Student: The target is the anti-sigma F factor antagonist from Bacillota: MEFSMDILKNYLIVKLKGELDHHTSEDVRKKIDQQYYNNNLMNIILDLRGLSFMDSSGIGLIIGRYRNCKERKGRVFIVSTNPYIDRILKMSGLLKIINIYSSIDEAIKD

The starting minibinder is: GLEEFEEFLRELRRFYDEELPDEDAQFFIDILLDNAEEIAEILEDPEDFALFESLIRQFFPPFYEYLAQ

A model of the two together, with the target as the first chain:
């Protein structure tokens, strides 16, 4: 599992590569929260295009970041082009509360 | 069907409300309840049902331990 983070305006842009599961999600969660709060950001873009696998811990990571952003009147944006990941997001109900985009540029323009 | 699915979600919700209070679990279950009709239609496919059950079981282990008693 590899991930990188960048800051653009009040967005934290998180790019994930590999598998997001119970072995990897805690470290990702902690580092996202550190950057998000330490820099007083509002929005998070989760770029899942590099993921090959996601389980329930990944769902939990997304839900937790959604709650954090909502408390600050910010939003979480998902970037995904993977039908497998989209299917998991759909059956977890997340598509009704979080918008999905095909690129980071599309997410920022919204 | 939908009635059975909603009953499952309400039982799950009650567990995390009364037996093992957990606000994060409550929040996710409320999302599932708000979308129950659409999710129930997806779950008519046996492969989707199996994937969903696996994800839910991993997310709510204390509830499934409670049911096993």

How does it sit on the target?

Tutor: It has no reliably predicted position. All structures and binding effects here are computed, with no experimental measurements behind them.

Student: What does D48Q do, in the binder's third helix?

Tutor: It is predicted to impair binding relative to the start. It removes a negative charge, but neither design docks convincingly, so contacts cannot tell us why.

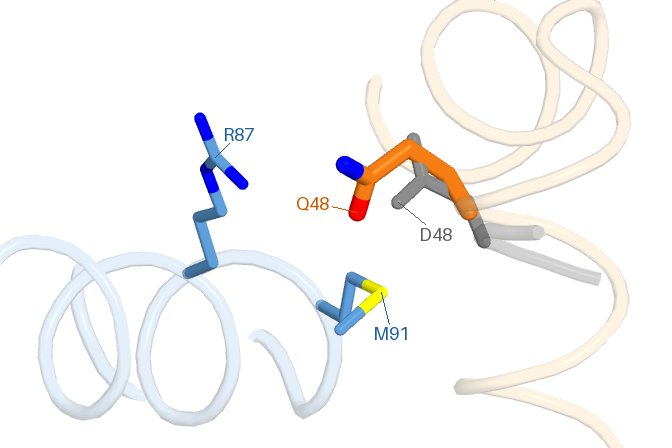
D48Q near target Arg87 and Met91, with the old side chain gray, the new one orange and target residues blue. Each close-up shows one of several predicted models, with close polar atoms joined by dashes; a bond that most other predictions lack is treated as absent in the text.

Student: And F27V and F28L in the second helix, with D48T?

Tutor: The predicted effect is negative. Two aromatic rings and an acid are lost together, and the placement remains uncertain, so no single change can be blamed.

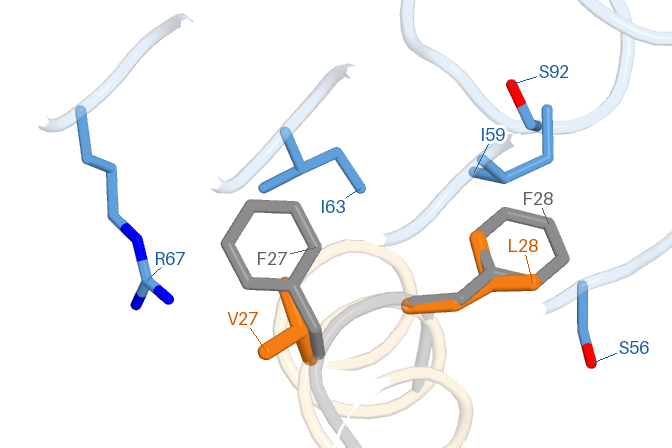
F28L and F27V, overlaid near target Ile59, Ile63 and Arg67.

Student: What about I42V in the second helix and E47A in the third?

Tutor: They are predicted to stabilize the complex greatly, giving the best design so far. A definite pose appears, with the binder's second and third helices against the target. Yet Val42 only grazes target Met91, and Ala47 only brushes target Arg87. Such light contacts do not explain the gain or show which change matters.

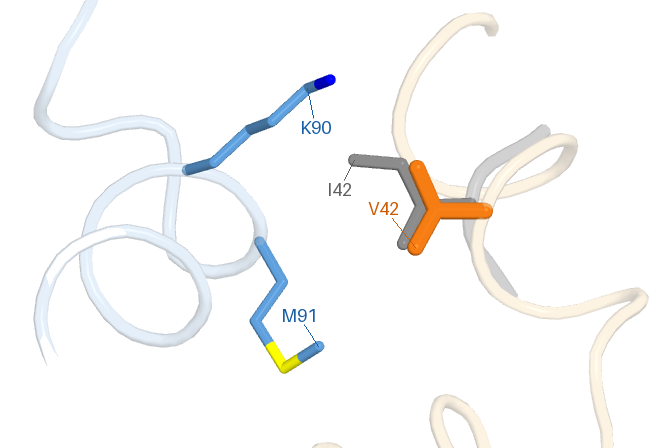
I42V beside target Lys90 and Met91.

Student: Keeping both, what happens with I31E?

Tutor: It is predicted to impair binding severely. Binder Ile31 rests against target Gly93 and Ile97, whereas the glutamate mutant has no dependable pose. Burying a charge against this nonpolar patch is probably too costly.

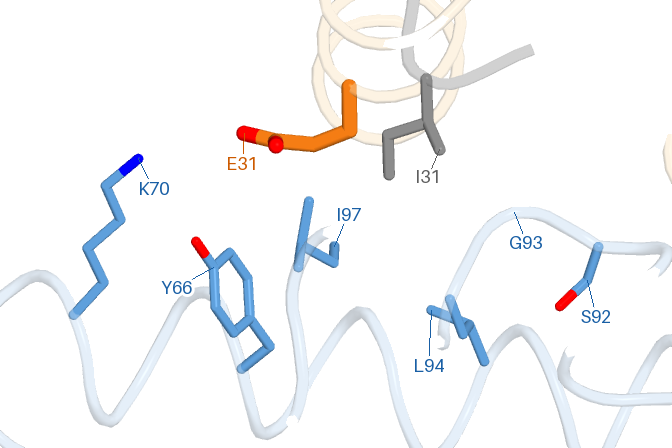
I31E near target Gly93, Leu94 and Ile97.

Student: How does a mutant with D24N, A47E and F59Y fare?

Tutor: The predicted effect is strongly negative, and the docking becomes uncertain. Binder Asp24 loses the charge behind its salt bridge to target Arg67. Binder Phe59, which lies against target Ser56, Ile59, Gly60 and Ile63, gains a hydroxyl, and Glu47 returns. Any of these could contribute.

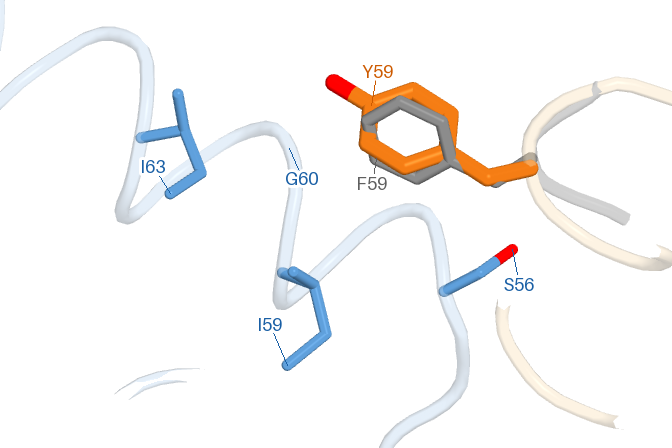
F59Y near target Ser56, Ile59, Gly60 and Ile63.

Student: What about L51F, in the third helix?

Tutor: That is predicted to destabilize the complex greatly. Binder Leu51 fits against target Arg87 and Met91, but with phenylalanine no clear pose emerges. Both are hydrophobic, so the ring's size or shape may be the problem.

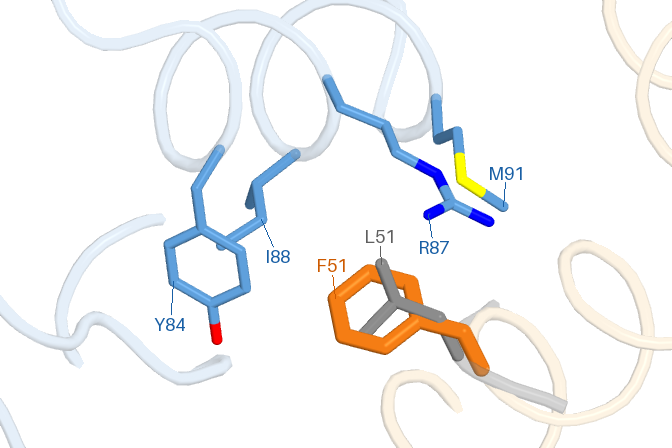
L51F beside target Arg87, Ile88 and Met91.

Student: And E23L with F28H?

Tutor: Binding is predicted to be badly impaired, with no settled placement. Leucine cannot keep binder Glu23's salt bridge to target Arg67. Histidine brings a smaller, more polar ring to where binder Phe28 meets target Ile59, Ile63 and Ser92. Either could hurt.

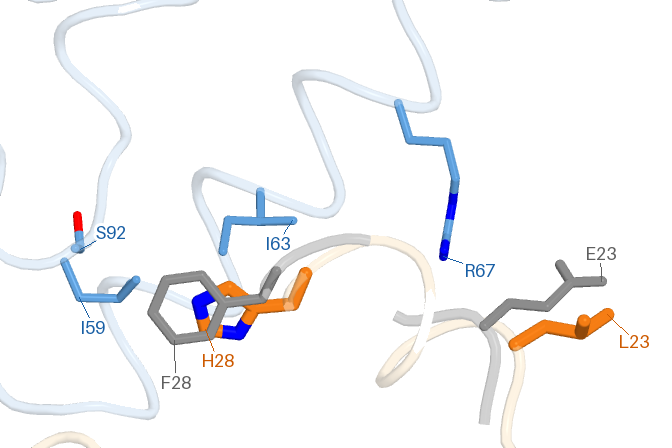
F28H and E23L near target Ile59, Ile63, Arg67 and Ser92.

Student: What do L51K and F52M do together?

Tutor: Their predicted effect is very negative, and the pose is no longer trustworthy. Binder Leu51 and Phe52 both contact target Met91. Lysine may put an unwelcome positive charge near target Arg87, while methionine replaces a rigid ring with a flexible chain.

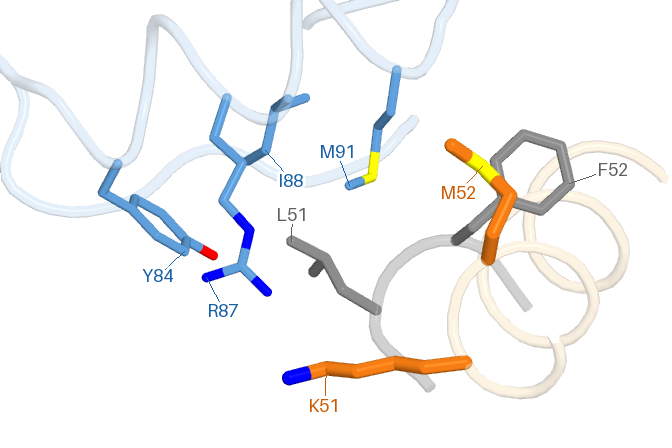
L51K and F52M, overlaid near target Arg87, Ile88 and Met91.

Student: What about N35G, in the second helix?

Tutor: It is predicted to destabilize the complex sharply, leaving the docking unresolved. Binder Asn35 leans on target Lys96. Glycine has no side chain to offer and may also loosen the helix.

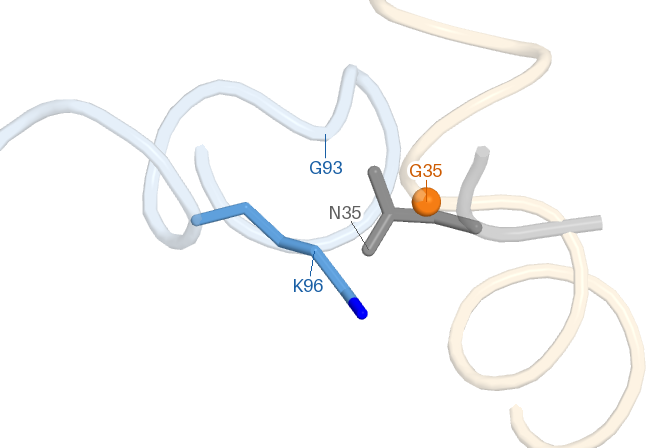
N35G beside target Gly93 and Lys96.

Student: And F8L and R10E in the first helix, with A47D?

Tutor: The predicted effect is heavily negative, with no reliable pose. Binder Phe8 and Arg10 make no lasting target contact, though changing them could disturb the binder's fold. An acid at position 47 might seem suited to target Arg87, so the contacts leave this result unexplained.

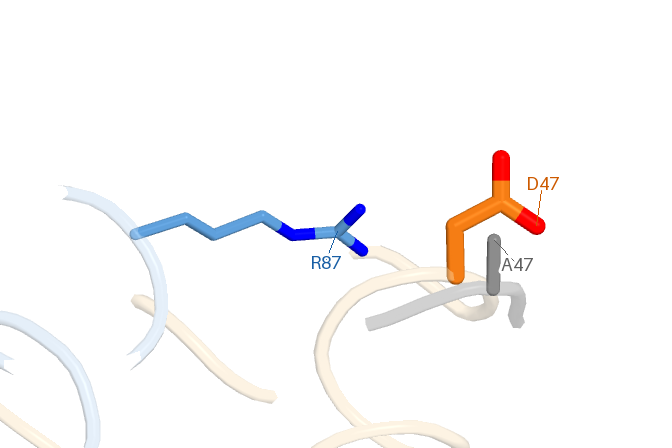
A47D beside target Arg87.

Student: What happens with E38K and Q58A?

Tutor: They are predicted to impair binding greatly, and the binder loses its defined position. Reversing binder Glu38's charge turns a salt bridge with target Lys96 into likely repulsion. Binder Gln58 touches target Asp55 and hydrogen-bonds to Ser56, including its backbone, which alanine's methyl cannot do. The two losses cannot be separated.

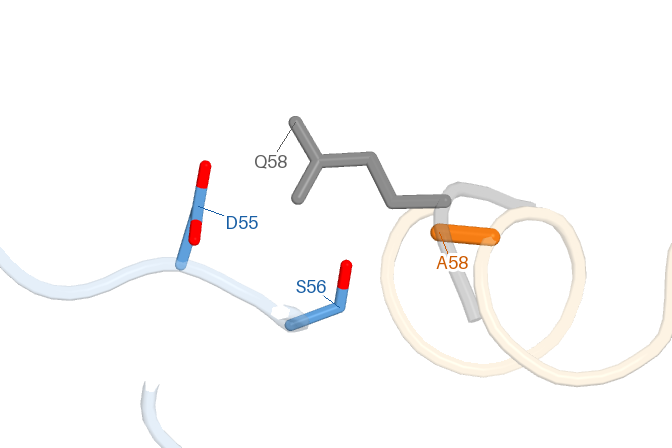
Q58A beside target Asp55 and Ser56.

Student: And F28L paired with Q58Y?

Tutor: This pair is predicted to destabilize the complex severely, with no convincing placement. Leucine offers less surface than binder Phe28 to target Ile59 and Ile63. Tyrosine can form hydrogen bonds, but probably not with the geometry binder Gln58 has at target Ser56.

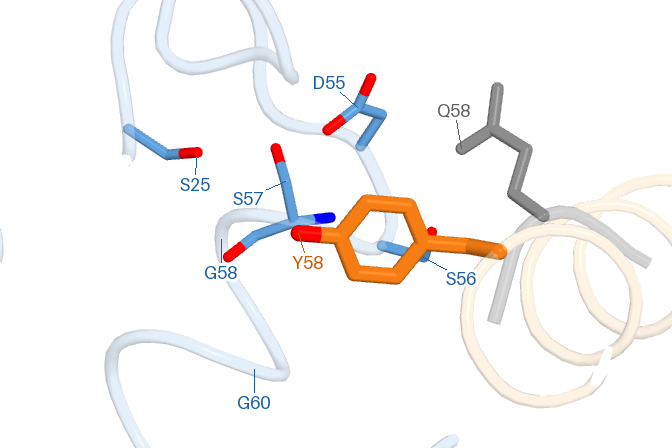
Q58Y, overlaid near target Asp55, Ser56 and Ser57.

Student: What does F27A do alone?

Tutor: Its predicted effect is strongly negative, although a pose survives. Binder Phe27 spans target Ile63, Tyr66, Arg67 and Ile97, while alanine only skims Ile63 and Arg67. Binder Asn35 picks up target Gly93, but that apparently cannot replace the ring's broad packing.

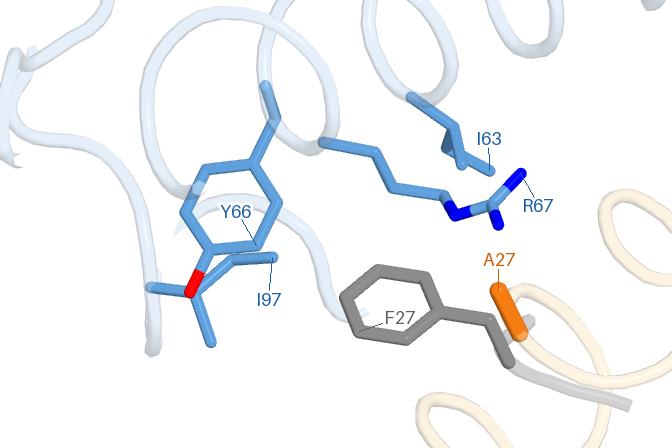
F27A near target Ile63, Tyr66, Arg67 and Ile97.

Student: How about D24S, D48P and F59Y?

Tutor: They are predicted to impair binding, and the binder docks differently. Binder Asp24 and Asp48 form salt bridges to target Arg67 and Arg87, respectively, whereas serine and proline hold no steady contact. Proline may also distort the third helix. Binder Tyr59 lies against target Arg87, Lys90 and Met91, away from Phe59's site around target Gly60.

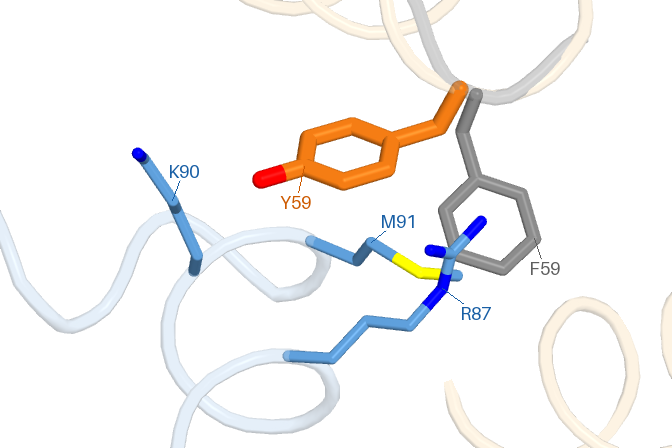
F59Y, overlaid near target Arg87, Lys90 and Met91.

Student: What about L32H, A47Y and D48W?

Tutor: The complex is predicted to be greatly destabilized, and its arrangement becomes unclear. Histidine alters binder Leu32's packing against target Ser92. Tryptophan removes binder Asp48's bridge to target Arg87, and two neighboring large rings may crowd that area.

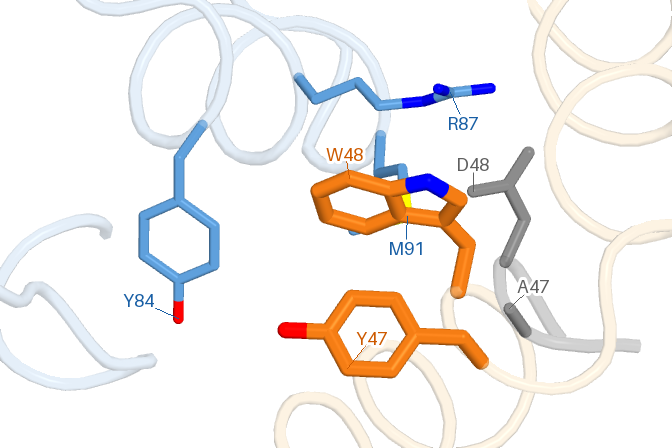
D48W and A47Y near target Tyr84, Arg87 and Met91.

Student: And A47E, L51N and F59D?

Tutor: The predicted effect is deeply negative, without a credible pose. Besides restoring Glu47, this mutant makes two hydrophobic binder contacts polar: Leu51 against target Met91, and Phe59 against target Ile59 and Ile63. Shedding water from polar groups there is plausibly expensive.

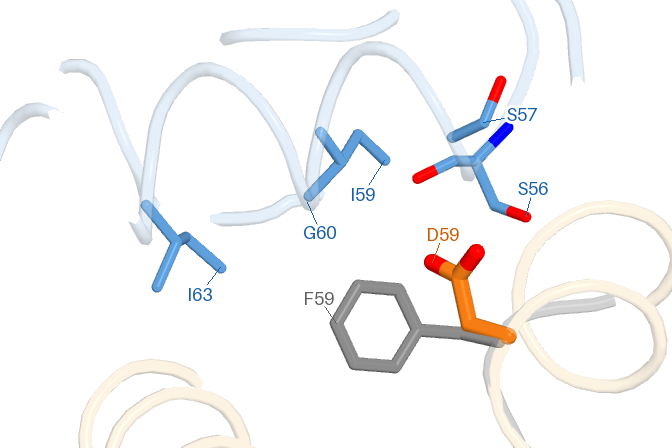
F59D, overlaid near target Ser56, Ile59, Gly60 and Ile63.

Student: What does F28W do?

Tutor: It is predicted to improve binding greatly, and becomes the best design so far. Binder Trp28 keeps phenylalanine's contacts with target Ile59, Ile63 and Ser92, and adds a hydrogen bond to the Ser92 backbone. A large ring that also donates a bond through its NH likely explains the gain, even though binder Phe59 loses touch with target Ile59.

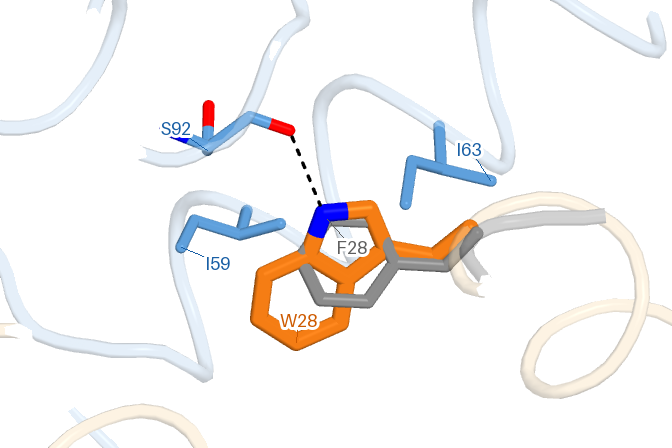
F28W beside target Ile59, Ile63 and Ser92.

Student: With Trp28 kept, what about I31L, V42I and P61S?

Tutor: They are predicted to stabilize the complex further, and are retained. Binder Leu31 keeps isoleucine's contacts with target Gly93 and Ile97 and also reaches Leu94. The restored Ile42 presses against target Lys90 and Met91, which valine only grazes. Binder position 61 makes no steady target contact either way. Elsewhere, binder Asp24 gains target Ile63, while Ala47 loses a backbone hydrogen bond to target Arg87. Fuller packing may explain the result, but no change is isolated.

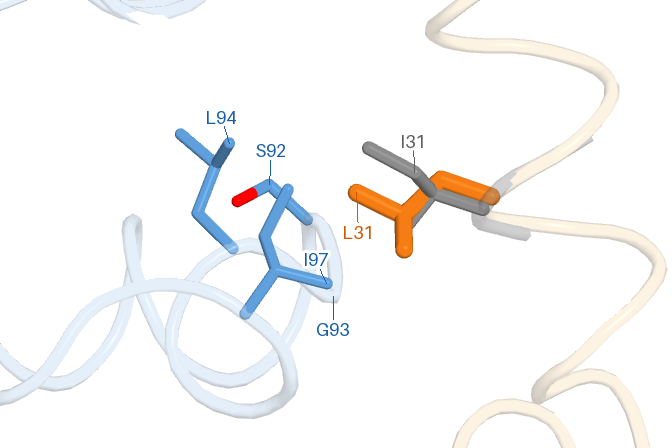
I31L near target Gly93, Leu94 and Ile97.

Student: Which design is best overall?

Tutor: That one, which carries F28W, I31L, E47A and P61S. It has a confidently modelled interface and is predicted to bind far better than the start: GLEEFEEFLRELRRFYDEELPDEDAQFWIDLLLDNAEEIAEILEDPADFALFESLIRQFFSPFYEYLAQ

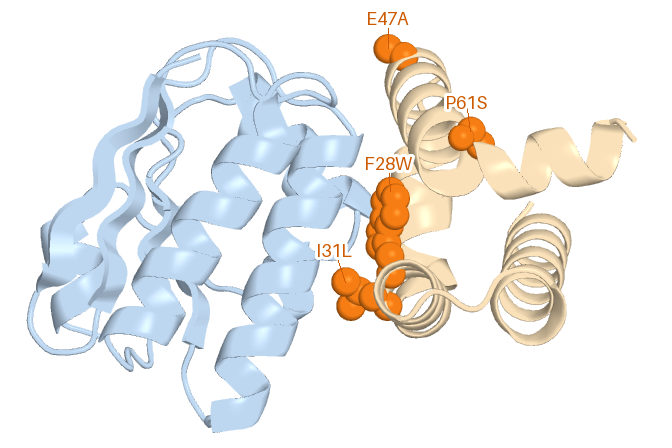
The whole final complex, with the target pale blue, the binder pale orange and side chains that differ from the start as orange spheres.

Student: So what does this target want from a binder?

Tutor: The predictions favor a hydrophobic center on the binder's second helix: Phe27 across target Ile63, Tyr66 and Ile97, Trp28 packing and hydrogen-bonding at target Ser92, and an aliphatic residue at 31 against target Gly93 and Ile97. Binder Asn35 supports this at target Lys96.

Other preferences are less certain, because they rest mostly on combined changes. Binder Ile42, Leu51 and Phe52 gather around target Met91, while Leu55, Phe59 and the hydrogen-bonding Gln58 meet target Ser56. Binder acids pair with target bases: Glu23 and Asp24 with Arg67, Glu38 with Lys96, and Asp48 with Arg87. Alanine appears to suit position 47.

The predictions most clearly disfavor alanine at binder position 27, glutamate at 31, glycine at 35 and phenylalanine at 51. More tentatively, they favor keeping the acids paired and keeping charge off the hydrophobic contacts.